The target is a toxin of the ToxN/AbiQ family from Acinetobacter, part of a type III toxin-antitoxin system. The site combines hydrophobic side chains, several basic residues and a run of polar loops. Every structure and every verdict on binding here is computed, and none comes from an experiment.

Target sequence: MSKPLRFYTIKDDFINKMKSLDFKIQNNYGGTRPYVGVLMVINGLNYYAPLSSYKPKQDKINNITVFKLHEKGNPNNKLGVIHINNMFPVIEDQLIEITIDVTDKYGRLLQNQYEFILHYQEEIQAQALQLYNLVNKNKNSFIARLSCDFKLLESALYD

Starting binder, a helical minibinder of 84 residues: MSDFLKELEESFTDYSKDELKKAAKEIVKEAEKSGLSSDTVKKIYEASKIFKDFLDLSGDSYDDEDLEKFNKIFLEYADEIINQ

Modelled complex:
């Protein structure tokens, strides 16, 4: 059994550095954006992906770039996505683990997302590895050109 | 050659190959007529359902500077769609 996935925020300075290298790093909302990890480990580097709440435009997406979330046991209650194609490696000291606070509406959303994510953890982690391999195999593929450049971002962590 | 059009069609729930080719031809025609200025490409993004869907597939928080960086990629996509 792999270690359970957890939610984190990431320090703004780290995100700004990574976005300067790859513009497909998404907005951090001043350090408040939630990320899920560890999706996989590549050469000692741990990968994390940003979460988003539900937006109707997500319904059109039907491929490996996202993992769609809904309320456990209620697929009509859509909860958003994990943006797997925007995943990236993060140094552990840049992470702050989220304590989910269910007394507030956003915390209840996170709790519902978390329960679904734990149930599908193996599938989520398998999809992250599949996307990693797809992007690195052919950087000119349709999906790869819309995804983060994983090898570029890894190299920046060894500076 | 990769199966680009097949991968693209499978990425969305609501496009056929004919719809993709039609949309791509209109985009290339507009780019050839108007040139590839930032204003022209931005208007194509804002009016073009297919470029907006490519953008949404890639991420949720791109700004105008990021859209300019996609200009070359999305025109390459349109060209590849036409030539499939």
């Amino acid at each position: 059994m792999s270690k359970p996935l957890r939610f984190y925020t990431i320090k703004d300075d780290f995100i700004n550095k990574m976005k300067s290298l790859d513009f497909k790093i998404q907005n951090n909302y001043g350090g408040t954006r939630p990320y899920v990890g560890v999706l996989m480990v590549i050469n000692g580097l741990n990968y994390y992906a940003p979460l988003s709440s539900y937006k109707p435009k997500q319904d059109k997406i039907n491929n490996i770039t996202v993992f769609k979330l809904h309320e456990k046991g209620n697929p009509n209650n859509k909860l958003g996505v994990i943006h797997i194609n925007n995943m990236f490696p993060v140094i552990e000291d840049q992470l702050i683990e989220i304590t989910i606070d269910v007394t507030d509406k956003y915390g209840r959303l996170l709790q519902n997302q978390y329960e679904f994510i734990l149930h599908y953890q193996e599938e989520i982690q398998a999809q992250a590895l599949q996307l990693y391999n797809l992007v690195n195999k052919n950087k000119n593929s349709f999906i790869a050109r819309l995804s983060c450049d994983f090898k570029l971002l890894e190299s920046a962590l060894y500076d | 050659m990769s199966d680009f059009l097949k991968e693209l069609e499978e990425s969305f729930t609501d496009y056929s190959k004919d719809e993709l080719k039609k949309a791509a031809k209109e985009i290339v025609k507009e780019a050839e007529k108007s040139g590839l200025s930032s204003d022209t490409v931005k208007k194509i993004y804002e009016a073009s359902k297919i470029f907006k869907d490519f953008l949404d597939l890639s991420g949720d928080s791109y700004d105008d500077e990021d859209l300019e960086k996609f200009n070359k990629i999305f025109l390459e996509y349109a060209d590849e769609i036409i030539n499939q």

At the start, the binder's first, third and fourth helices gather around the target's Phe142, and the fourth also covers the target's Phe23 and Arg145. The loop between the third and fourth helices faces the target's Gln26, Asn27 and Arg33. Each trial mutates the parent, the best design so far, and is ranked against it.

## Trial 1: Phe4 to Leu

Phe4, in the binder's first helix, rests against the target's Phe142. With Leu there, the design ranks far worse.

Leu4 still reaches Phe142, but the binder's Phe54 no longer does, and its Ser61 loses hydrogen bonds to the target's Gln26 and Asn27. New polar contacts form nearby, apparently without compensating. The smaller side chain may unsettle this arrangement around Phe142.

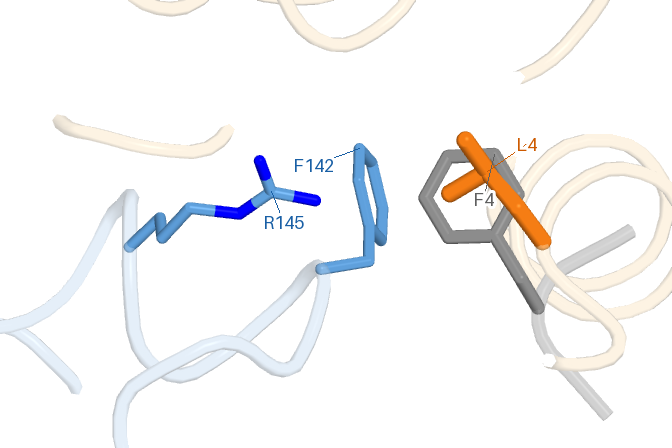
Phe4 to Leu beside the target's Phe142 and Arg145, with the old side chain in gray, the new one in orange and target residues in blue. Only one of the repeated predictions is pictured each time, with dashes for its possible hydrogen bonds; the text goes by what most predictions agree on, which may be fewer bonds.

## Trial 2: Ser61 to Asp, Asp66 to Glu

Ser61, in the binder's loop, hydrogen-bonds to the target's Gln26 and Asn27. Asp66, in the fourth helix, forms a salt bridge with the target's Lys19 and touches its Phe23. Mutated together, they give a design that ranks far better and becomes the parent.

Asp61 makes a salt bridge with the target's Arg33, a hydrogen bond to its Tyr29 and a backbone hydrogen bond with Asn27. Glu66 keeps both earlier contacts. The pose also moves: the binder's Phe4 and Glu7 leave Phe142, while Ala47 and Ile50 of the third helix arrive. An acid plausibly suits this basic, polar pocket, but neither mutation can be credited alone.

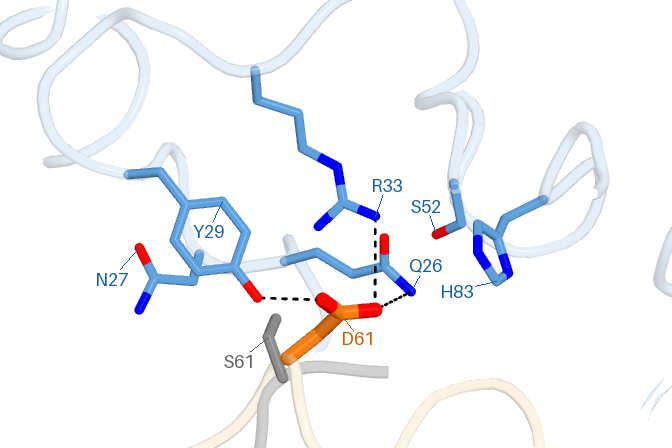
Ser61 to Asp among the target's Gln26, Asn27, Tyr29 and Arg33.

## Trial 3: Phe70 to Lys

From the fourth helix, Phe70 lies against the target's Phe23, Lys24 and Leu146. The Lys variant ranks far worse, and no reliable binding pose emerges.

The likely cost is twofold: a ring disappears from a largely hydrophobic patch, and a positive charge arrives near Lys24.

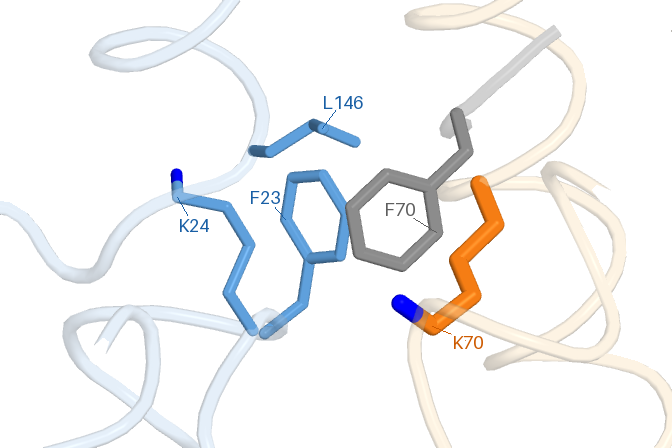
Phe70 to Lys with the target's Phe23, Lys24 and Leu146.

## Trial 4: Tyr77 to Ala

Further along that helix, Tyr77 contacts the target's Phe142 and Arg145. Cutting it back to Ala leaves the design ranking far worse.

The complex can no longer be placed with confidence. A methyl group presumably cannot replace the broad surface that a ring offers to those two side chains.

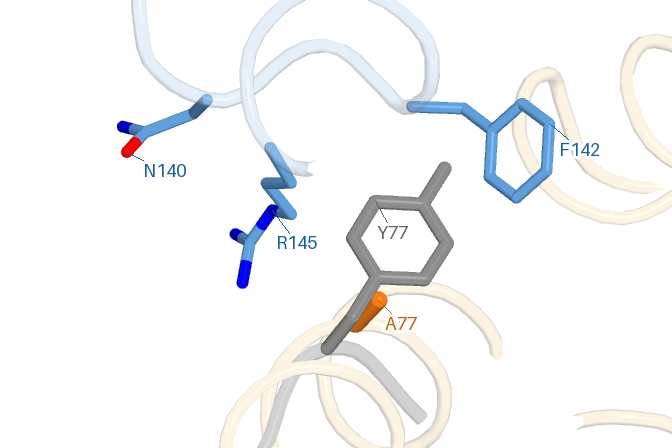
Tyr77 to Ala near the target's Asn140, Phe142 and Arg145.

## Trial 5: Phe51 to Met, Asp53 to Ser

Both positions are in the third helix, where Phe51 touches the target's Phe142 and Asp53 its Ile61. The double mutant ranks about the same, so the parent stays.

Each new side chain keeps its predecessor's partner, though the binder's Leu57 slips off the target's Gln58. Met probably supplies enough hydrophobic surface, and Asp53 has no salt bridge to lose in this pose.

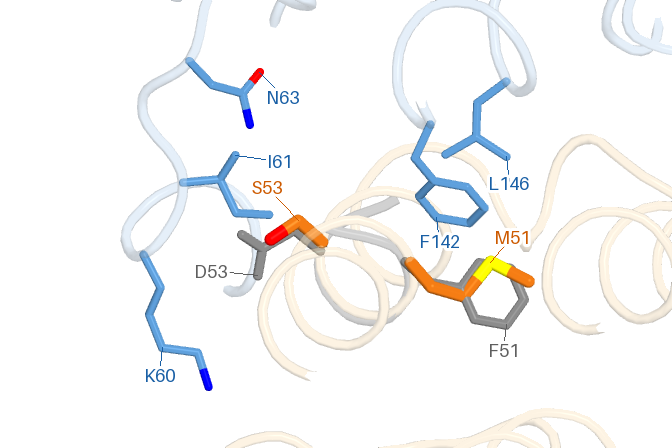
Phe51 to Met and Asp53 to Ser, with the target's Lys60, Ile61 and Phe142.

## Trial 6: Phe70 to Ser

Here a small, neutral residue replaces the ring that meets the target's Phe23, Lys24 and Leu146. The result ranks far worse.

Ser70 only grazes Phe23, and the binder settles differently. Since both Ser and Lys fare badly, the common problem seems to be losing the large hydrophobic side chain, whatever the charge.

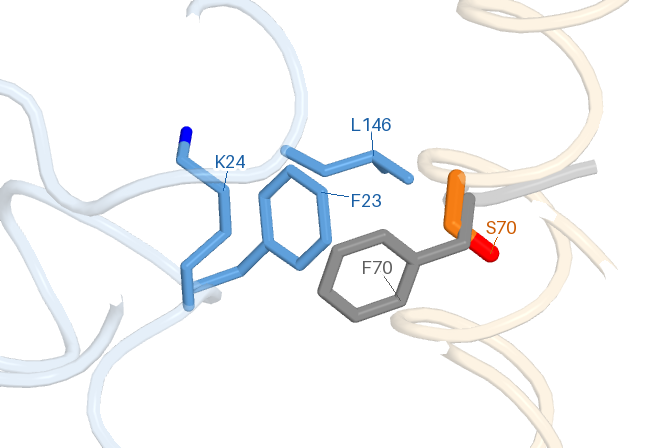
Phe70 to Ser beside the target's Phe23, Lys24 and Leu146.

## Trial 7: Phe51 to Asp, Asp61 to Phe

Phe51 sits against the target's Phe142, while Asp61 engages its Gln26, Asn27, Tyr29 and Arg33. Exchanging the two residue types ranks far worse.

The prediction yields no dependable pose. A charge now faces an aromatic ring and a nonpolar ring faces a polar pocket, so either mismatch could be responsible.

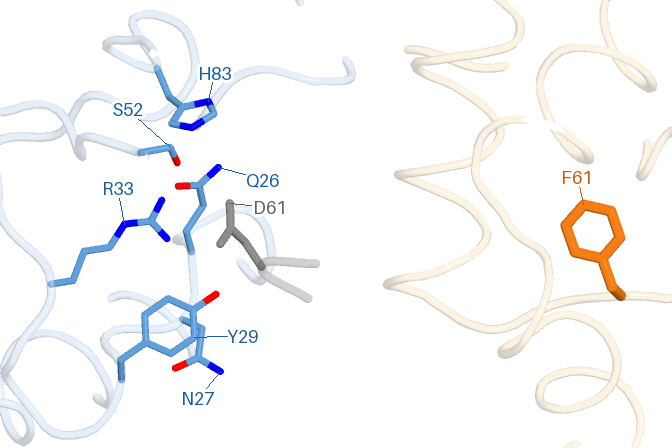
Asp61 to Phe, with the variant laid onto the parent's pose near the target's Gln26, Asn27, Tyr29 and Arg33.

## Trial 8: Leu57 to Glu, Asp61 to His

Leu57, in the third helix, touches the target's Gln58, Ile61 and Val66. The binder's Asp61 holds the salt bridge to Arg33. With both mutated, the ranking is essentially unchanged, and the parent is kept.

Glu57 still lies along the target's Ile61 and Val66 and adds a hydrogen bond to its His83. His61 gives up the salt bridge but stays against Arg33, keeps the bonds to Asn27 and Tyr29, and gains one to the target's Ser52. Hydrogen bonding may be able to stand in for charge here, although one mutation could be offsetting the other.

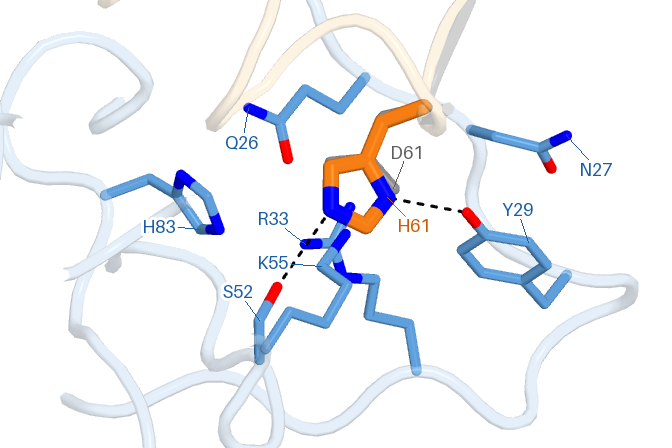
Asp61 to His among the target's Gln26, Asn27, Tyr29, Arg33 and Ser52.

## Trial 9: Tyr77 to Trp

This mutation enlarges the ring that meets the target's Phe142 and Arg145. It ranks far worse than the parent.

Trp77 keeps both partners, yet the binder's distant Asp61 loses its contact with Gln26 and its backbone bond with Asn27. The local contacts do not explain this, though the extra bulk may lever the loop away.

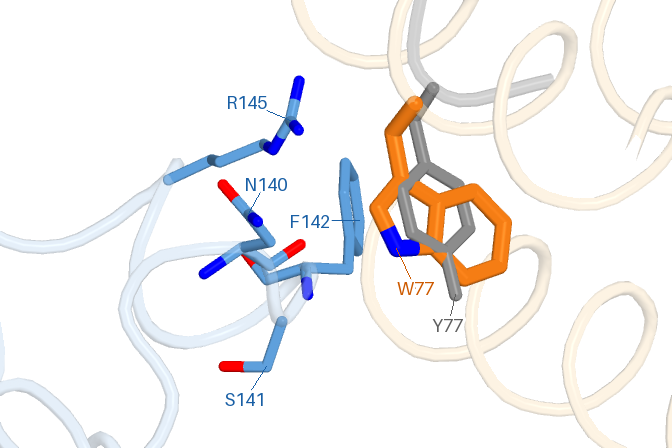
Tyr77 to Trp next to the target's Phe142 and Arg145.

## Trial 10: Phe54 to Arg, Glu76 to Ala

Phe54, in the third helix, leans on the target's Leu146, and Glu76, in the fourth, just brushes its Arg145. Together the mutations rank far worse.

Arg54 still reaches Leu146, while Ala76 makes no lasting contact. The binder moves, and its Asp53 and Leu57 lose the target's Ile61 and Val66, respectively. A charge beside Leu146 is the more obvious suspect, but the two effects are not separated.

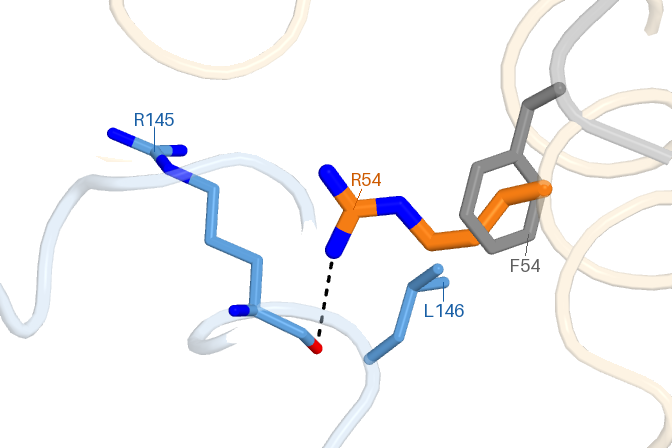
Phe54 to Arg by the target's Arg145 and Leu146, with the parent laid onto the new pose.

## Trial 11: Asp60 to Lys, Ile73 to Val

In the loop, Asp60 forms a salt bridge with the target's Lys55 and a backbone hydrogen bond to its Tyr29. Ile73, in the fourth helix, touches the target's Phe23 and Arg145. This variant ranks far worse.

Its placement on the target is uncertain. Lys60 would be expected to repel Lys55, and the shorter Val may loosen the helix's fit as well.

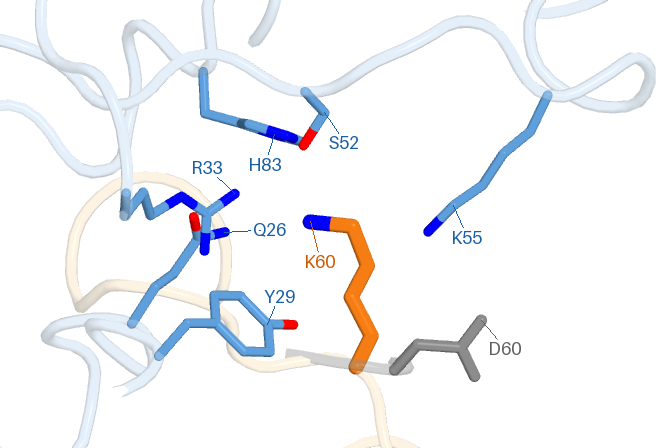
Asp60 to Lys, with the variant laid onto the parent's pose near the target's Tyr29, Arg33 and Lys55.

## Trial 12: Glu66 to Tyr

Glu66 pairs with the target's Lys19 and lies against its Phe23. A Tyr in its place ranks far worse.

Tyr66 keeps the Phe23 contact but cannot form the salt bridge. The pose changes too, with the first helix returning to Phe142 as the binder's Ala47 and Ile50 leave it. Both Asp and Glu pair with Lys19, so the negative charge may help hold the binder in place.

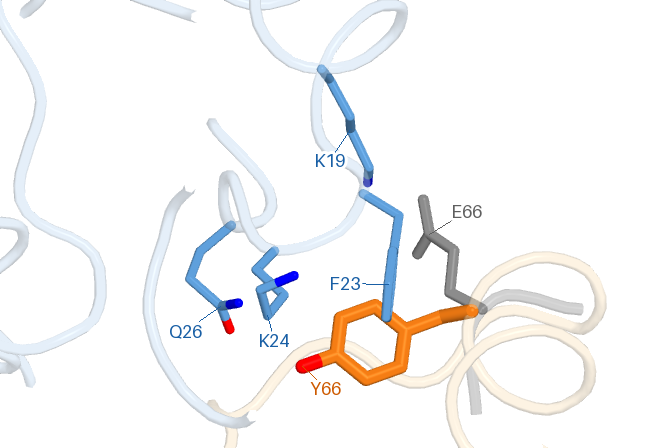
Glu66 to Tyr near the target's Lys19, Phe23 and Lys24.

## Trial 13: Asp60 to Arg, Tyr77 to Trp

Asp60 is the partner of the target's Lys55 and Tyr29, and Tyr77 of its Phe142 and Arg145. The combination ranks far worse.

The binder again presents its first helix to Phe142. Arg60 loses the salt bridge and hydrogen-bonds to the backbone of the target's Lys24, close to the like charge of Lys19. Trp77 adds a contact with the target's Leu146. Because Trp77 ranks far worse alone, the charge reversal's share is unclear.

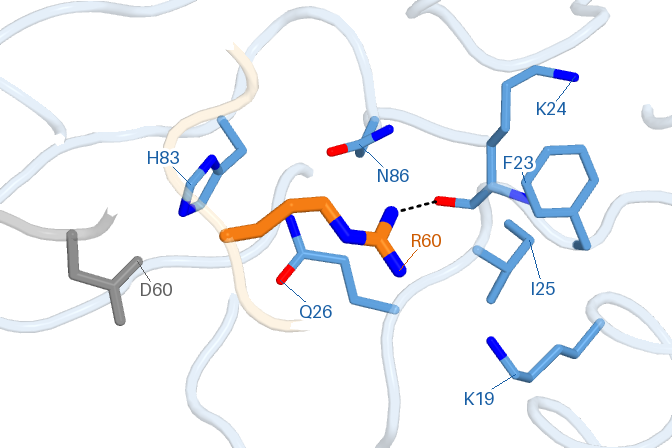
Asp60 to Arg near the target's Lys19, Lys24 and Gln26, with the parent laid onto the new pose.

## Trial 14: Asp53 to Tyr

Asp53 rests on the target's Ile61. Putting Tyr there makes the design rank far worse.

The ring meets the target's Lys60 instead, and the binder is displaced, its Ile50 leaving the target's Ile143 and its Leu57 leaving Val66. As Ser is tolerated in trial 5, size is a likelier cause than the lost charge.

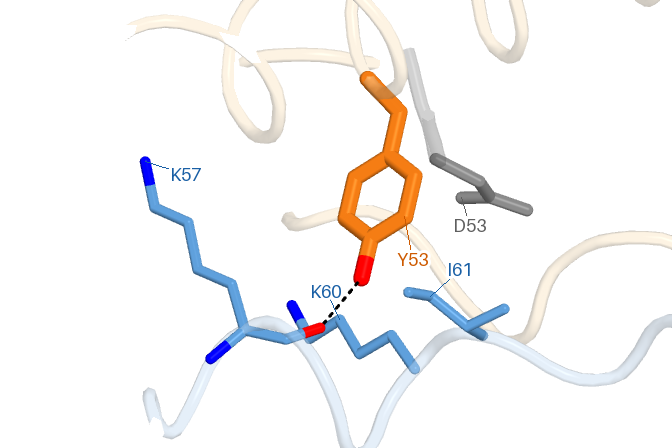
Asp53 to Tyr by the target's Lys57, Lys60 and Ile61, with the parent laid onto the new pose.

## Trial 15: Lys21 to Arg, Ala47 to Arg

Lys21, in the second helix, sits near the target's similarly charged Lys57, and Ala47 nestles against its Phe142. The design with two arginines ranks far worse.

No trustworthy pose is found. Arg21 preserves the existing charge, so crowding of Phe142 by Arg47 seems the likelier cause, though it is not tested alone.

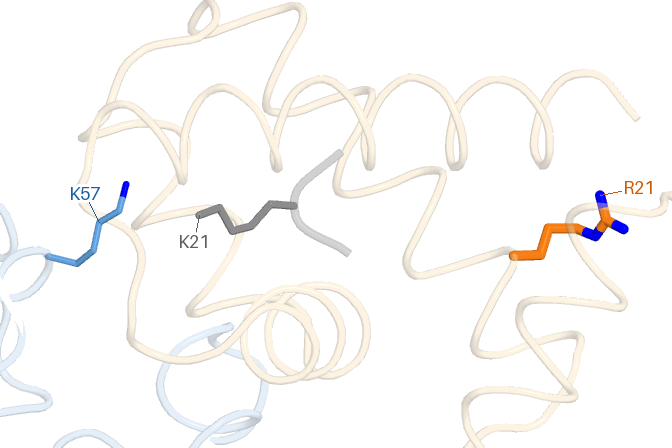
Lys21 to Arg, with the variant laid onto the parent's pose near the target's Lys57.

## Trial 16: Tyr77 to Phe

This mutation removes only the hydroxyl from the ring touching the target's Phe142 and Arg145. The design ranks better and takes over as the parent.

Phe77 keeps both partners, while the binder's Ile50 and Leu57 lose the target's Ile143 and Gln58, respectively. No new contact explains the gain. Tyr77 makes no hydrogen bond to the target in the previous parent, so Phe may keep the right size while avoiding the cost of burying a hydroxyl.

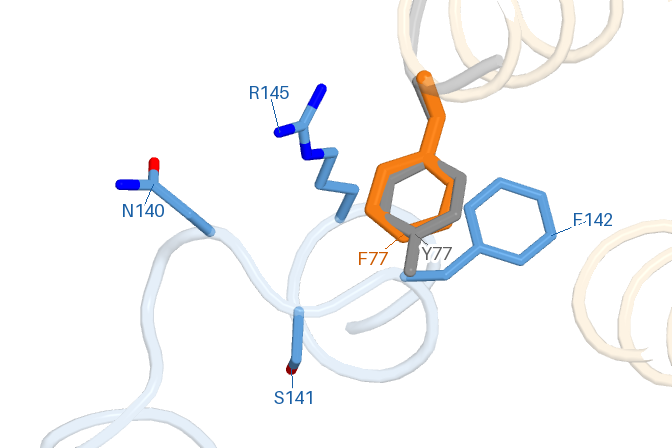
Tyr77 to Phe beside the target's Asn140, Ser141, Phe142 and Arg145.

## Trial 17: Leu8 to Met, Ala47 to Thr

Leu8, in the first helix, has no consistent contact with the target, whereas Ala47 touches its Phe142. Against the Phe77 parent, this pair ranks far worse.

Met8 now meets Phe142, along with the binder's Phe4 and Glu7, while Thr47, Ile50 and Phe51 come away. Met may draw the first helix in, or the branched Thr may push the third out.

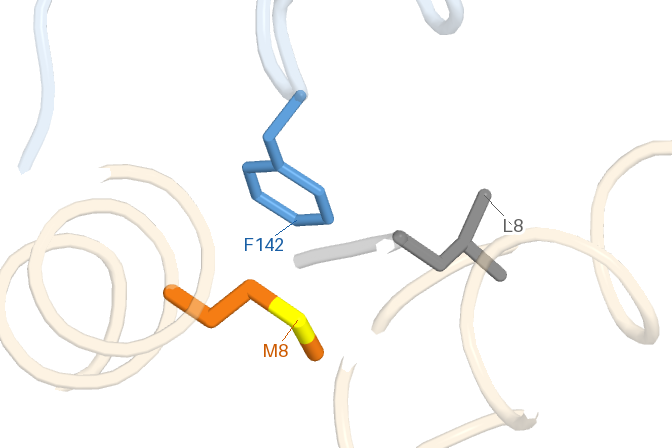
Leu8 to Met near the target's Phe142, with the parent laid onto the new pose.

## What this target wants

The best design is that of trial 16, carrying Ser61 to Asp, Asp66 to Glu and Tyr77 to Phe. It ranks far better than the start, and its interface is predicted with confidence.

Final sequence: MSDFLKELEESFTDYSKDELKKAAKEIVKEAEKSGLSSDTVKKIYEASKIFKDFLDLSGDDYDDEELEKFNKIFLEFADEIINQ

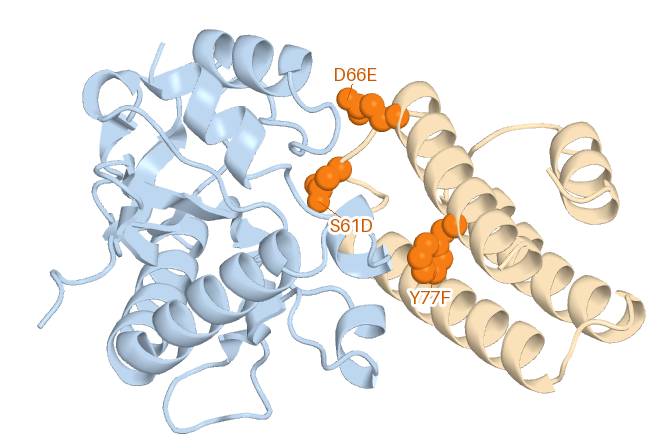
The final complex, with the target in pale blue, the binder in pale orange and the side chains that differ from the start as orange spheres.

The predictions favor a hydrophobic cradle for the target's Phe142, built from the binder's Ala47, Ile50, Phe51, Ile73, Phe74 and Phe77. Position 77 does best with Phe, ahead of Tyr, while Ala and Trp fare badly. Position 70 needs a large hydrophobic side chain against the target's Phe23 and Leu146, and Phe54 also covers Leu146.

Around that core, the favored design matches the target's basic residues with acids: Asp56 to Lys60, Asp60 to Lys55, Asp61 to Arg33, Glu66 to Lys19 and Glu80 to Arg145. There is some latitude, since His61 with Glu57, or Met51 with Ser53, holds the ranking level.

The predictions argue against small or charged residues at binder position 70, a bulky ring at 53 and Tyr in place of the acid at 66. Positive charge at 54 or 60 and larger side chains at 47 also look best avoided, though that evidence comes only from paired mutations. So do changes that bring the first helix back onto Phe142 at the expense of the third.